# Designing a minibinder against a DUF4232 protein

The target is a DUF4232 domain-containing protein from Burkholderiaceae.

Target sequence: MLKTITKTMGVLLCAALSTHAASARAQAVPCEPGQLALSLDDGGGDFNGMSHGGTYVVLRNRGRSRCQIPARPDLAFLDANEQTLQASLQATPGMHPGPVLLPVVIPPHASVRASLRWVTGEVFDDSQCIDASALRVGIGQGALTAPLQAHLCGARAQGPQYQFVPFQPKRPPTN

Starting binder: NEDLFDFFEALVYNYPEFAKLLKRFMAASRSGGSSSSERRRLLEEMRDFARKYGLEEAFDEVEQ

In silico complex, binder last:
Amino acid sequence: MLKTITKTMGVLLCAALSTHAASARAQAVPCEPGQLALSLDDGGGDFNGMSHGGTYVVLRNRGRSRCQIPARPDLAFLDANEQTLQASLQATPGMHPGPVLLPVVIPPHASVRASLRWVTGEVFDDSQCIDASALRVGIGQGALTAPLQAHLCGARAQGPQYQFVPFQPKRPPTN
Amino acid sequence: NEDLFDFFEALVYNYPEFAKLLKRFMAASRSGGSSSSERRRLLEEMRDFARKYGLEEAFDEVEQ
Repeated sequence: MLKTITKTMGVLLCAALSTHAASARAQAVPCEPGQLALSLDDGGGDFNGMSHGGTYVVLRNRGRSRCQIPARPDLAFLDANEQTLQASLQATPGMHPGPVLLPVVIPPHASVRASLRWVTGEVFDDSQCIDASALRVGIGQGALTAPLQAHLCGARAQGPQYQFVPFQPKRPPTN
Repeated sequence: NEDLFDFFEALVYNYPEFAKLLKRFMAASRSGGSSSSERRRLLEEMRDFARKYGLEEAFDEVEQ
């Protein structure tokens, strides 16, 4: 008597894995800090200019699952002792409190990019400046930190300010 | 591949025009062997879409 081995191929064709019509937002969960890699990129000179500094802020999803971030996460400039320095986001004229920004979904193994710019020259009558050694980006219940050597200046009344172009999905190159 | 589907859901969220292409791919995938060449063609169209947005490396990583 030959032993018949029935291979039970449990092909769970999960129609349940298909997103229903209500899934227009993909239902991504917030990214955890451990799922992302933070890097800063000077853009090979894209931030060259008189009295200004800047950097791209890059978040790469190291995981195999999509996740989402706020387009404008909390940012902090840190000194060499990891203490938060006073710097504020520069308000965009005519936009108060600014537009409502949708979350940005980061595909697995993909990156999203934002940019920071600041005044680095002492171009104010009574400049107030800070020296940052790191940038901290709030993610989920925690944060990511990257080294950043930055000299930020502002007028005495406002203190140091920065401009931030929020995270957004990649777009094709313009012809 | 569960990871590839997750990647596609991210693309639908970020680029709503991708949804039509994904729906065609899902339909071809449900049809079985008679649609295998169309499924492969649609997968290449989705890869071309990803390449246009600078996501081809991510696509290839999840496809493995």

All structures and changes in binding described here are computed predictions, not laboratory measurements.

## Trial 1: D6E and Y53H

Binder D6, in helix 1, forms a salt bridge with target R66, while Y53, in helix 3, lies against target R171 and P172. What do D6E and Y53H do together?

Predicted affinity is about the same, so the starting design remains the running best. E6 keeps the bridge and reaches target P108, while H53 touches only P172. The pose shifts: binder V62 leaves P108, and binder M26 meets target C14 and L17. Gains and losses may cancel.

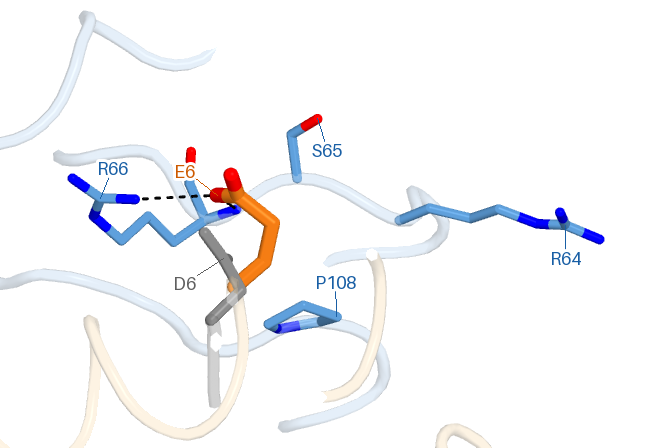
D6E is shown beside target R64, S65, R66 and P108, with the old side chain gray, the new one orange and the target blue. Only one of the repeated predictions is pictured each time, with dashes for its possible hydrogen bonds; the description keeps to bonds found in a majority of the models.

## Trial 2: Y15D

Binder loop residue Y15 rests on target P169 and hydrogen-bonds to the backbone of target K170. How does Y15D fare?

Computed binding drops sharply, and no reliable pose emerges. A short, charged aspartate probably cannot replace a ring lying against proline.

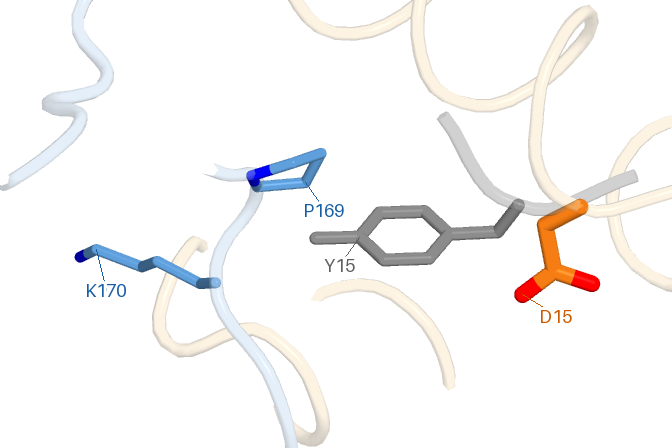
Y15D is overlaid on the earlier pose, beside target P169 and K170.

## Trial 3: Y15S

What if Y15S puts a small, neutral side chain at that same contact with target P169 and K170?

Predicted affinity is far lower. The binder sits differently, and S15 makes no lasting contact. Since serine is uncharged, losing tyrosine's ring and reach is the likely common cause.

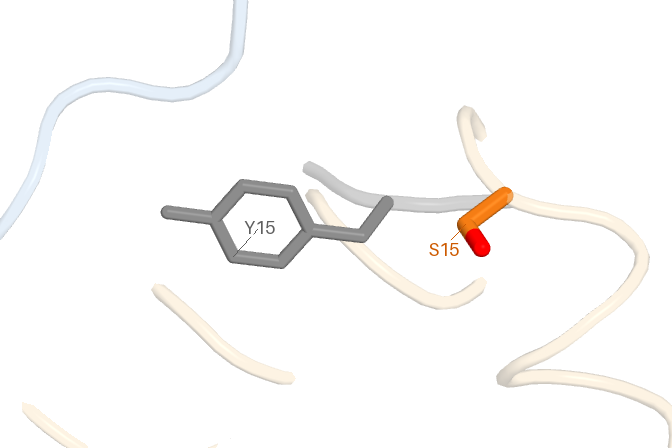
Y15S is shown with the old binder overlaid on the new pose and no target residue near enough to draw.

## Trial 4: F5W and N14Q

In binder helix 1, F5 has no consistent target contact, while N14 hydrogen-bonds to the backbone of target V105 and touches P169. What follows from F5W with N14Q?

The pair is predicted to weaken binding greatly, leaving the binder's placement uncertain. Glutamine's extra carbon may misalign the amide, though the bulkier tryptophan could also be responsible.

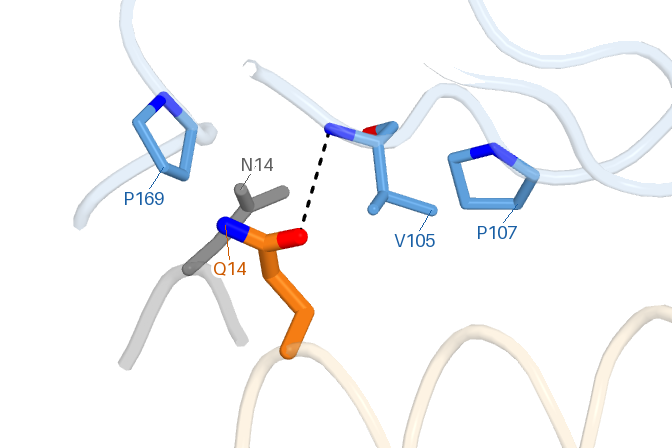
N14Q appears with target V105, P107 and P169.

## Trial 5: V62D

Binder V62, in helix 4, sits against target P108 and H109. What does V62D do?

It is predicted to be very damaging, with no dependable pose. Trial 1 loses the P108 contact without net cost, so the trouble may lie in putting a charge where a nonpolar group sat.

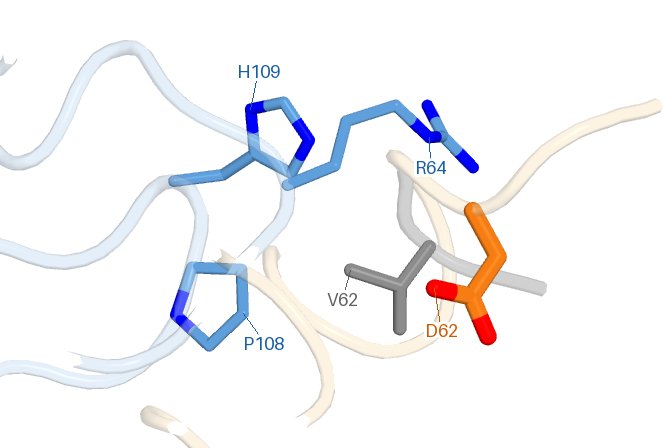
V62D is placed on the earlier pose, near target R64, P108 and H109.

## Trial 6: E9S and N14I

Binder E9, in helix 1, leans on target R66, and binder N14 bonds to the backbone of target V105. How do E9S and N14I affect binding?

Computed binding goes down steeply, and the complex is poorly defined. Isoleucine's side chain cannot make that hydrogen bond, a plausible cause, although E9S may contribute.

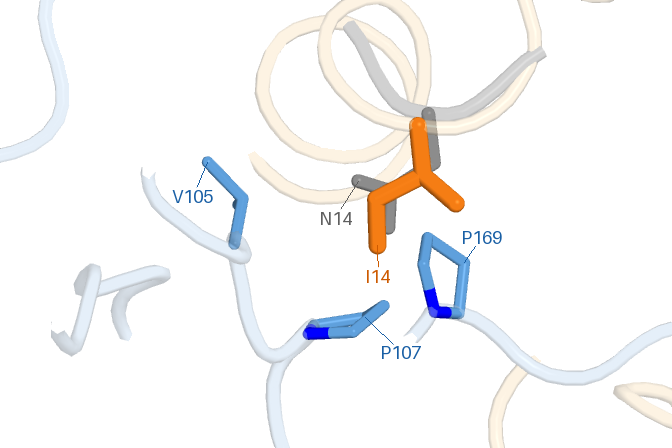
N14I is overlaid on the earlier pose, with target V105, P107 and P169.

## Trial 7: D6A and E9D

Binder D6 and E9 both touch target R66, with D6 engaging its charge and its backbone. What happens with D6A and E9D?

Predicted affinity is much lower, with no trustworthy pose. Removing one acid and shortening the other probably loosens the hold on R66, but their effects cannot be separated.

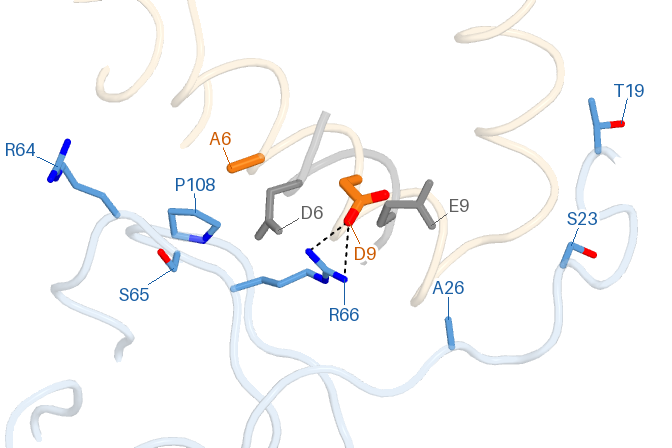
D6A and E9D are shown with target residues including R64, S65, R66 and P108.

## Trial 8: Y53W

Binder Y53 lies along target R171 and P172. What comes of exchanging its ring through Y53W?

The change is predicted to weaken binding severely. No reliable pose is available to explain why, but the larger indole may not fit here.

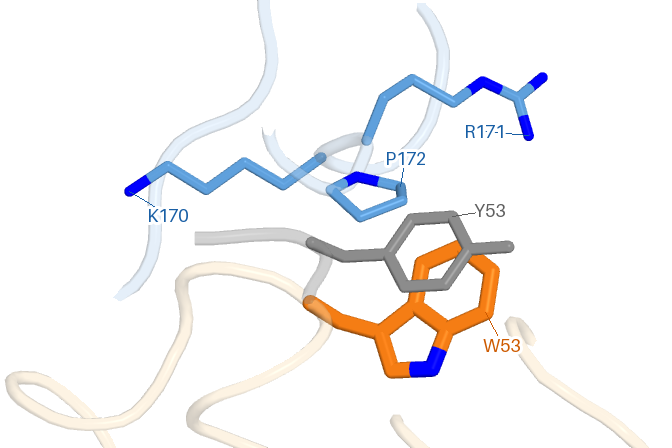
Y53W appears beside target K170, R171 and P172.

## Trial 9: D3E and D6E

In helix 1, binder D3 and D6 form salt bridges with target R64 and R66, respectively. What does lengthening both, through D3E and D6E, do?

Predicted affinity is higher, and both changes enter the running best. The bridges persist, E3 adds a hydrogen bond to target H109, and E6 touches target P108 as binder V62 leaves it. Longer acids seem to reach more partners, though neither change is tested alone.

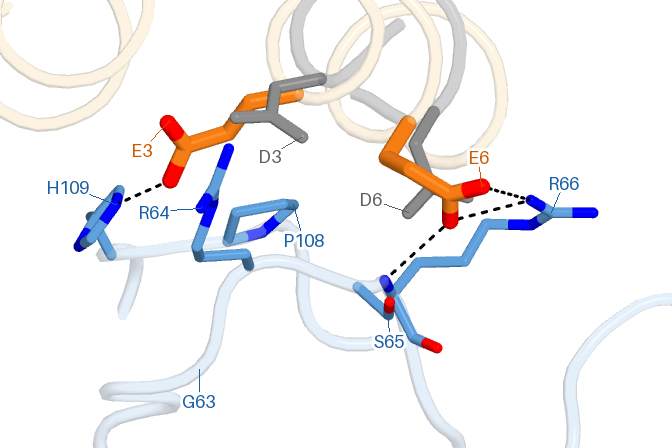
D3E and D6E are shown with target residues including R64, R66, P108 and H109.

## Trial 10: F7M and L11F

In binder helix 1, F7 covers target P107 and P108, and L11 also meets P107. How do F7M and L11F fare?

Computed binding falls far below the running best, and the binder finds no clear placement. The prolines may need a ring at binder position 7, or F11 may crowd them.

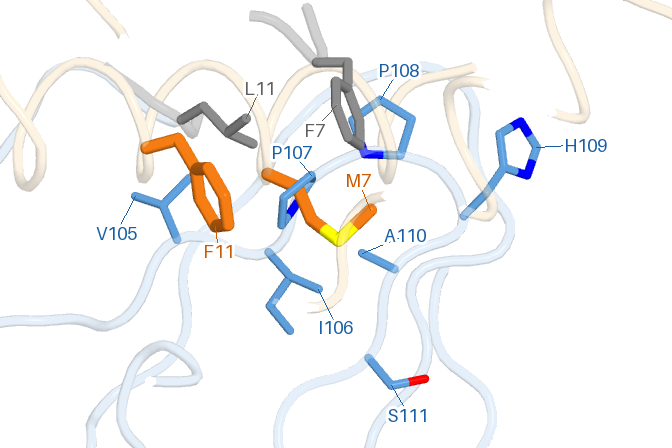
F7M and L11F are laid on the earlier pose, along target V105 through S111.

## Trial 11: K52V and A58N

Binder K52, in helix 3, now touches target P172, while A58, in helix 4, sits against target H109 and A110. What is the effect of K52V with A58N?

Together they are predicted to be highly damaging, and the pose is uncertain. Asparagine may be too large for alanine's spot, or the branched valine may unsettle its helix.

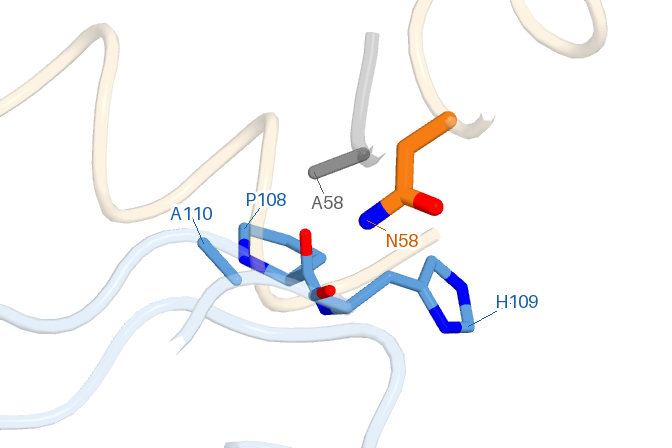
A58N is overlaid on the earlier pose, near target P108, H109 and A110.

## Trial 12: V12A and Y13M

In binder helix 1, V12 has no lasting target contact. Y13 touches target A24, R25 and V105 and hydrogen-bonds to R25's backbone. What do V12A and Y13M bring?

Computed binding goes up, and both are carried forward. A12 still lacks a consistent partner, M13 keeps only V105, and binder E6 settles against target R66. Flexible, nonpolar methionine may suit V105, but the contacts do not clearly explain the gain, and either change could be responsible.

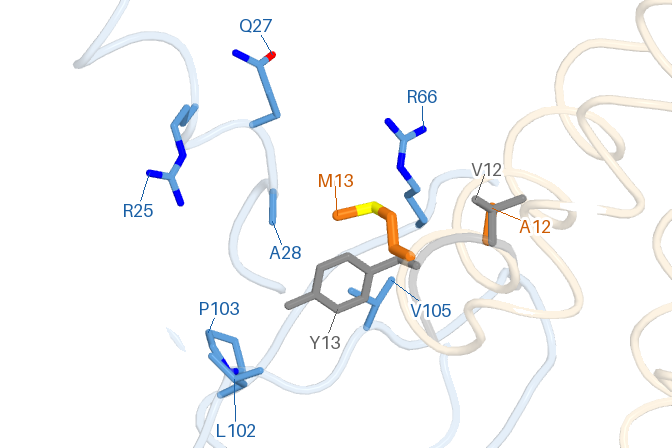
V12A and Y13M appear with target residues including R25, Q27, A28, R66 and V105.

## Trial 13: L11M

Binder L11 rests against target P107. What does L11M do?

It is predicted to be tolerated, with binding about level, and is not kept. M11 only grazes P107, suggesting that this contact matters little.

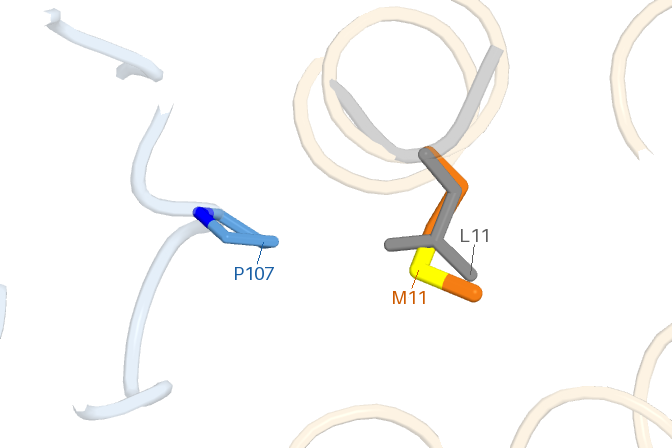
L11M is shown next to target P107.

## Trial 14: L55W

Binder L55, in helix 4, contacts target K170. How does the larger side chain of L55W fare?

It is predicted to strengthen binding and joins the running best. W55 spans target P107, A110, V112, P169 and K170. Covering this largely nonpolar patch apparently outweighs losing binder L11's contact with P107 and binder G54's backbone hydrogen bond to K170.

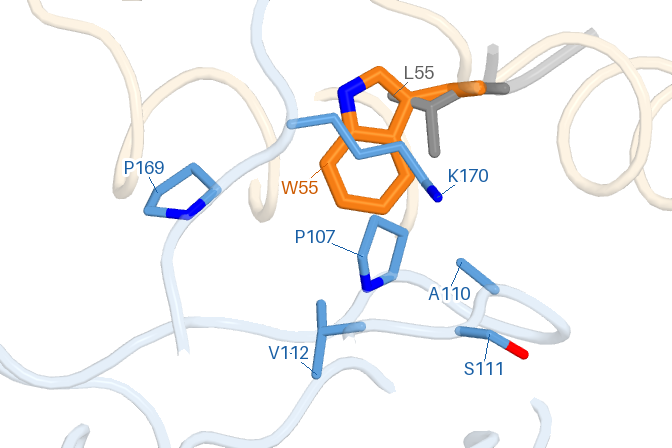
L55W appears among target P107, A110, S111, V112, P169 and K170.

## Trial 15: E6I and F7R

Binder E6 pairs with target R66, and binder F7 lies over target P107 and P108. What happens with E6I and F7R?

Predicted affinity is far lower, with no credible pose. Isoleucine cannot form the salt bridge, and arginine brings positive charge near the target's own arginines; either could explain the loss.

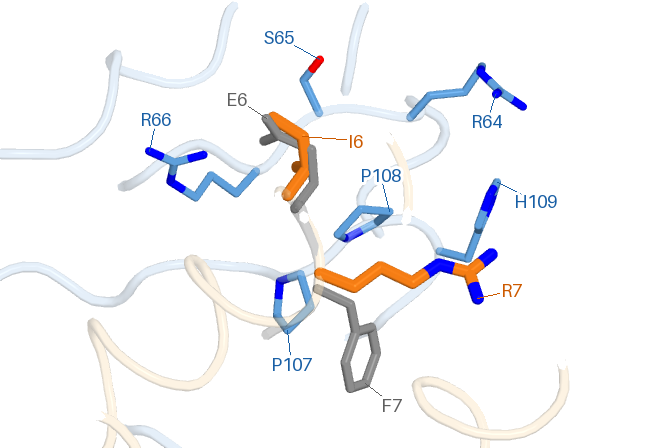
E6I and F7R are placed on the earlier pose, near target R64 through R66 and P107 through H109.

## Trial 16: Y53E

In the running best, binder Y53 touches only target P172. What does Y53E do?

Computed binding goes down. E53 gains a salt bridge with target R171, but neither it nor binder K52 touches P172. Alongside the histidine and tryptophan trials, this suggests that a modest ring against the proline serves better than a charge pair.

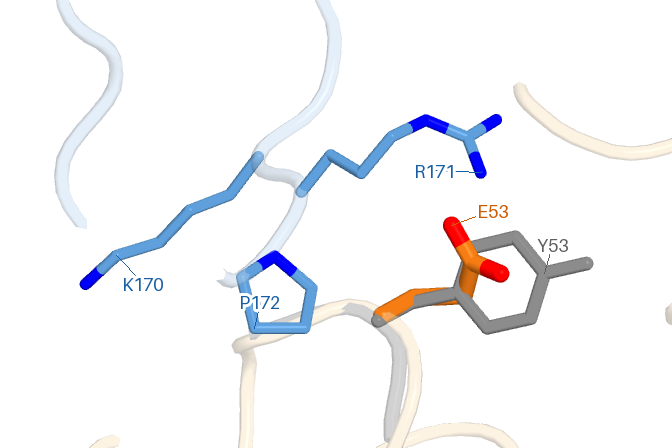
Y53E is shown near target K170, R171 and P172, with the old binder overlaid on the new pose.

## Trial 17: Y15W

Binder Y15 still meets target P169 and the K170 backbone. How does Y15W, which keeps an aromatic ring, compare?

Predicted affinity is lower. W15 retains P169 but loses the hydrogen bond. Binder N14 leaves P169, and binder K52 and Y53 leave target P172, although binder L11 regains target P107 and W55 bonds to the backbone of target S111. A ring alone seems to replace only part of what tyrosine supplies.

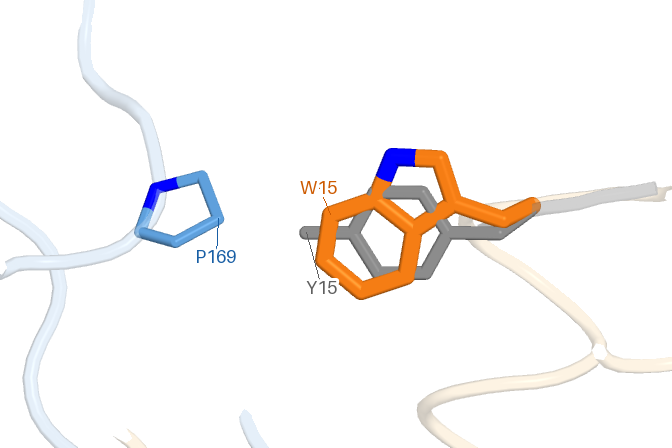
Y15W is shown beside target P169, with the old binder laid on the new pose.

## Trial 18: A10K

Binder A10, in helix 1, sits between target R66 and P107. What follows from A10K?

It is predicted to weaken binding greatly, leaving no dependable pose. Lysine is probably too long for this space, and R66 may repel its charge.

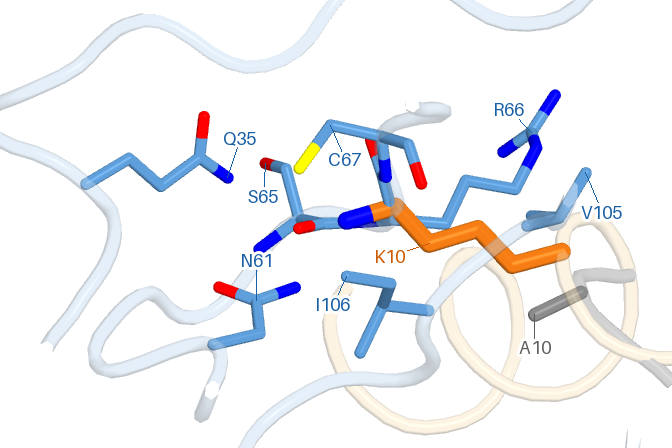
A10K is overlaid on the earlier pose, with target residues including S65, R66, V105 and I106.

## The overall best design

The best design comes from trial 14 and carries D3E, D6E, V12A, Y13M and L55W. Its predicted affinity is far higher than the starting binder's, and its interface is modelled with confidence.

Final binder: NEELFEFFEALAMNYPEFAKLLKRFMAASRSGGSSSSERRRLLEEMRDFARKYGWEEAFDEVEQ

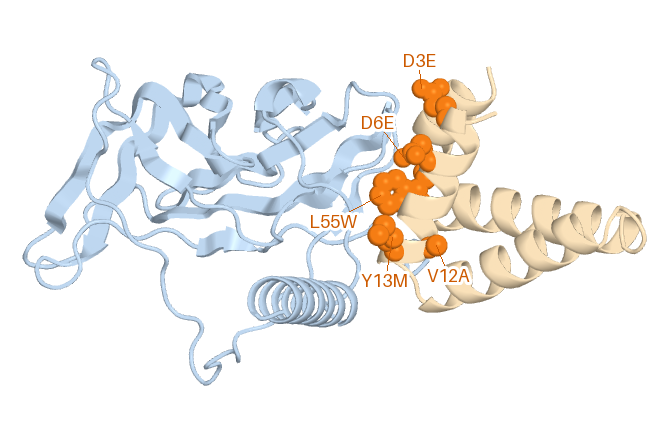
The final complex shows the target in pale blue and the binder in pale orange, with side chains that differ from the start as orange spheres.

## What this target wants from a binder

The predictions favor acids facing target R64 and R66, with glutamates at binder positions 3 and 6 doing better as a pair than aspartates. They also favor rings against the target's prolines: binder Y15 on P169, with its hydrogen bond to the K170 backbone, Y53 on P172, and W55 across the patch between P107 and P169.

The favored design also has binder F7 over target P107 and P108, M13 against V105, N14 bonded to the V105 backbone and a small A58 against H109 and A110. These positions were only changed alongside others, so their individual needs are less certain.

The predictions argue against lysine in place of the binder's small A10, aspartate in place of nonpolar V62, small polar residues or tryptophan at position 15, and tryptophan or glutamate at position 53.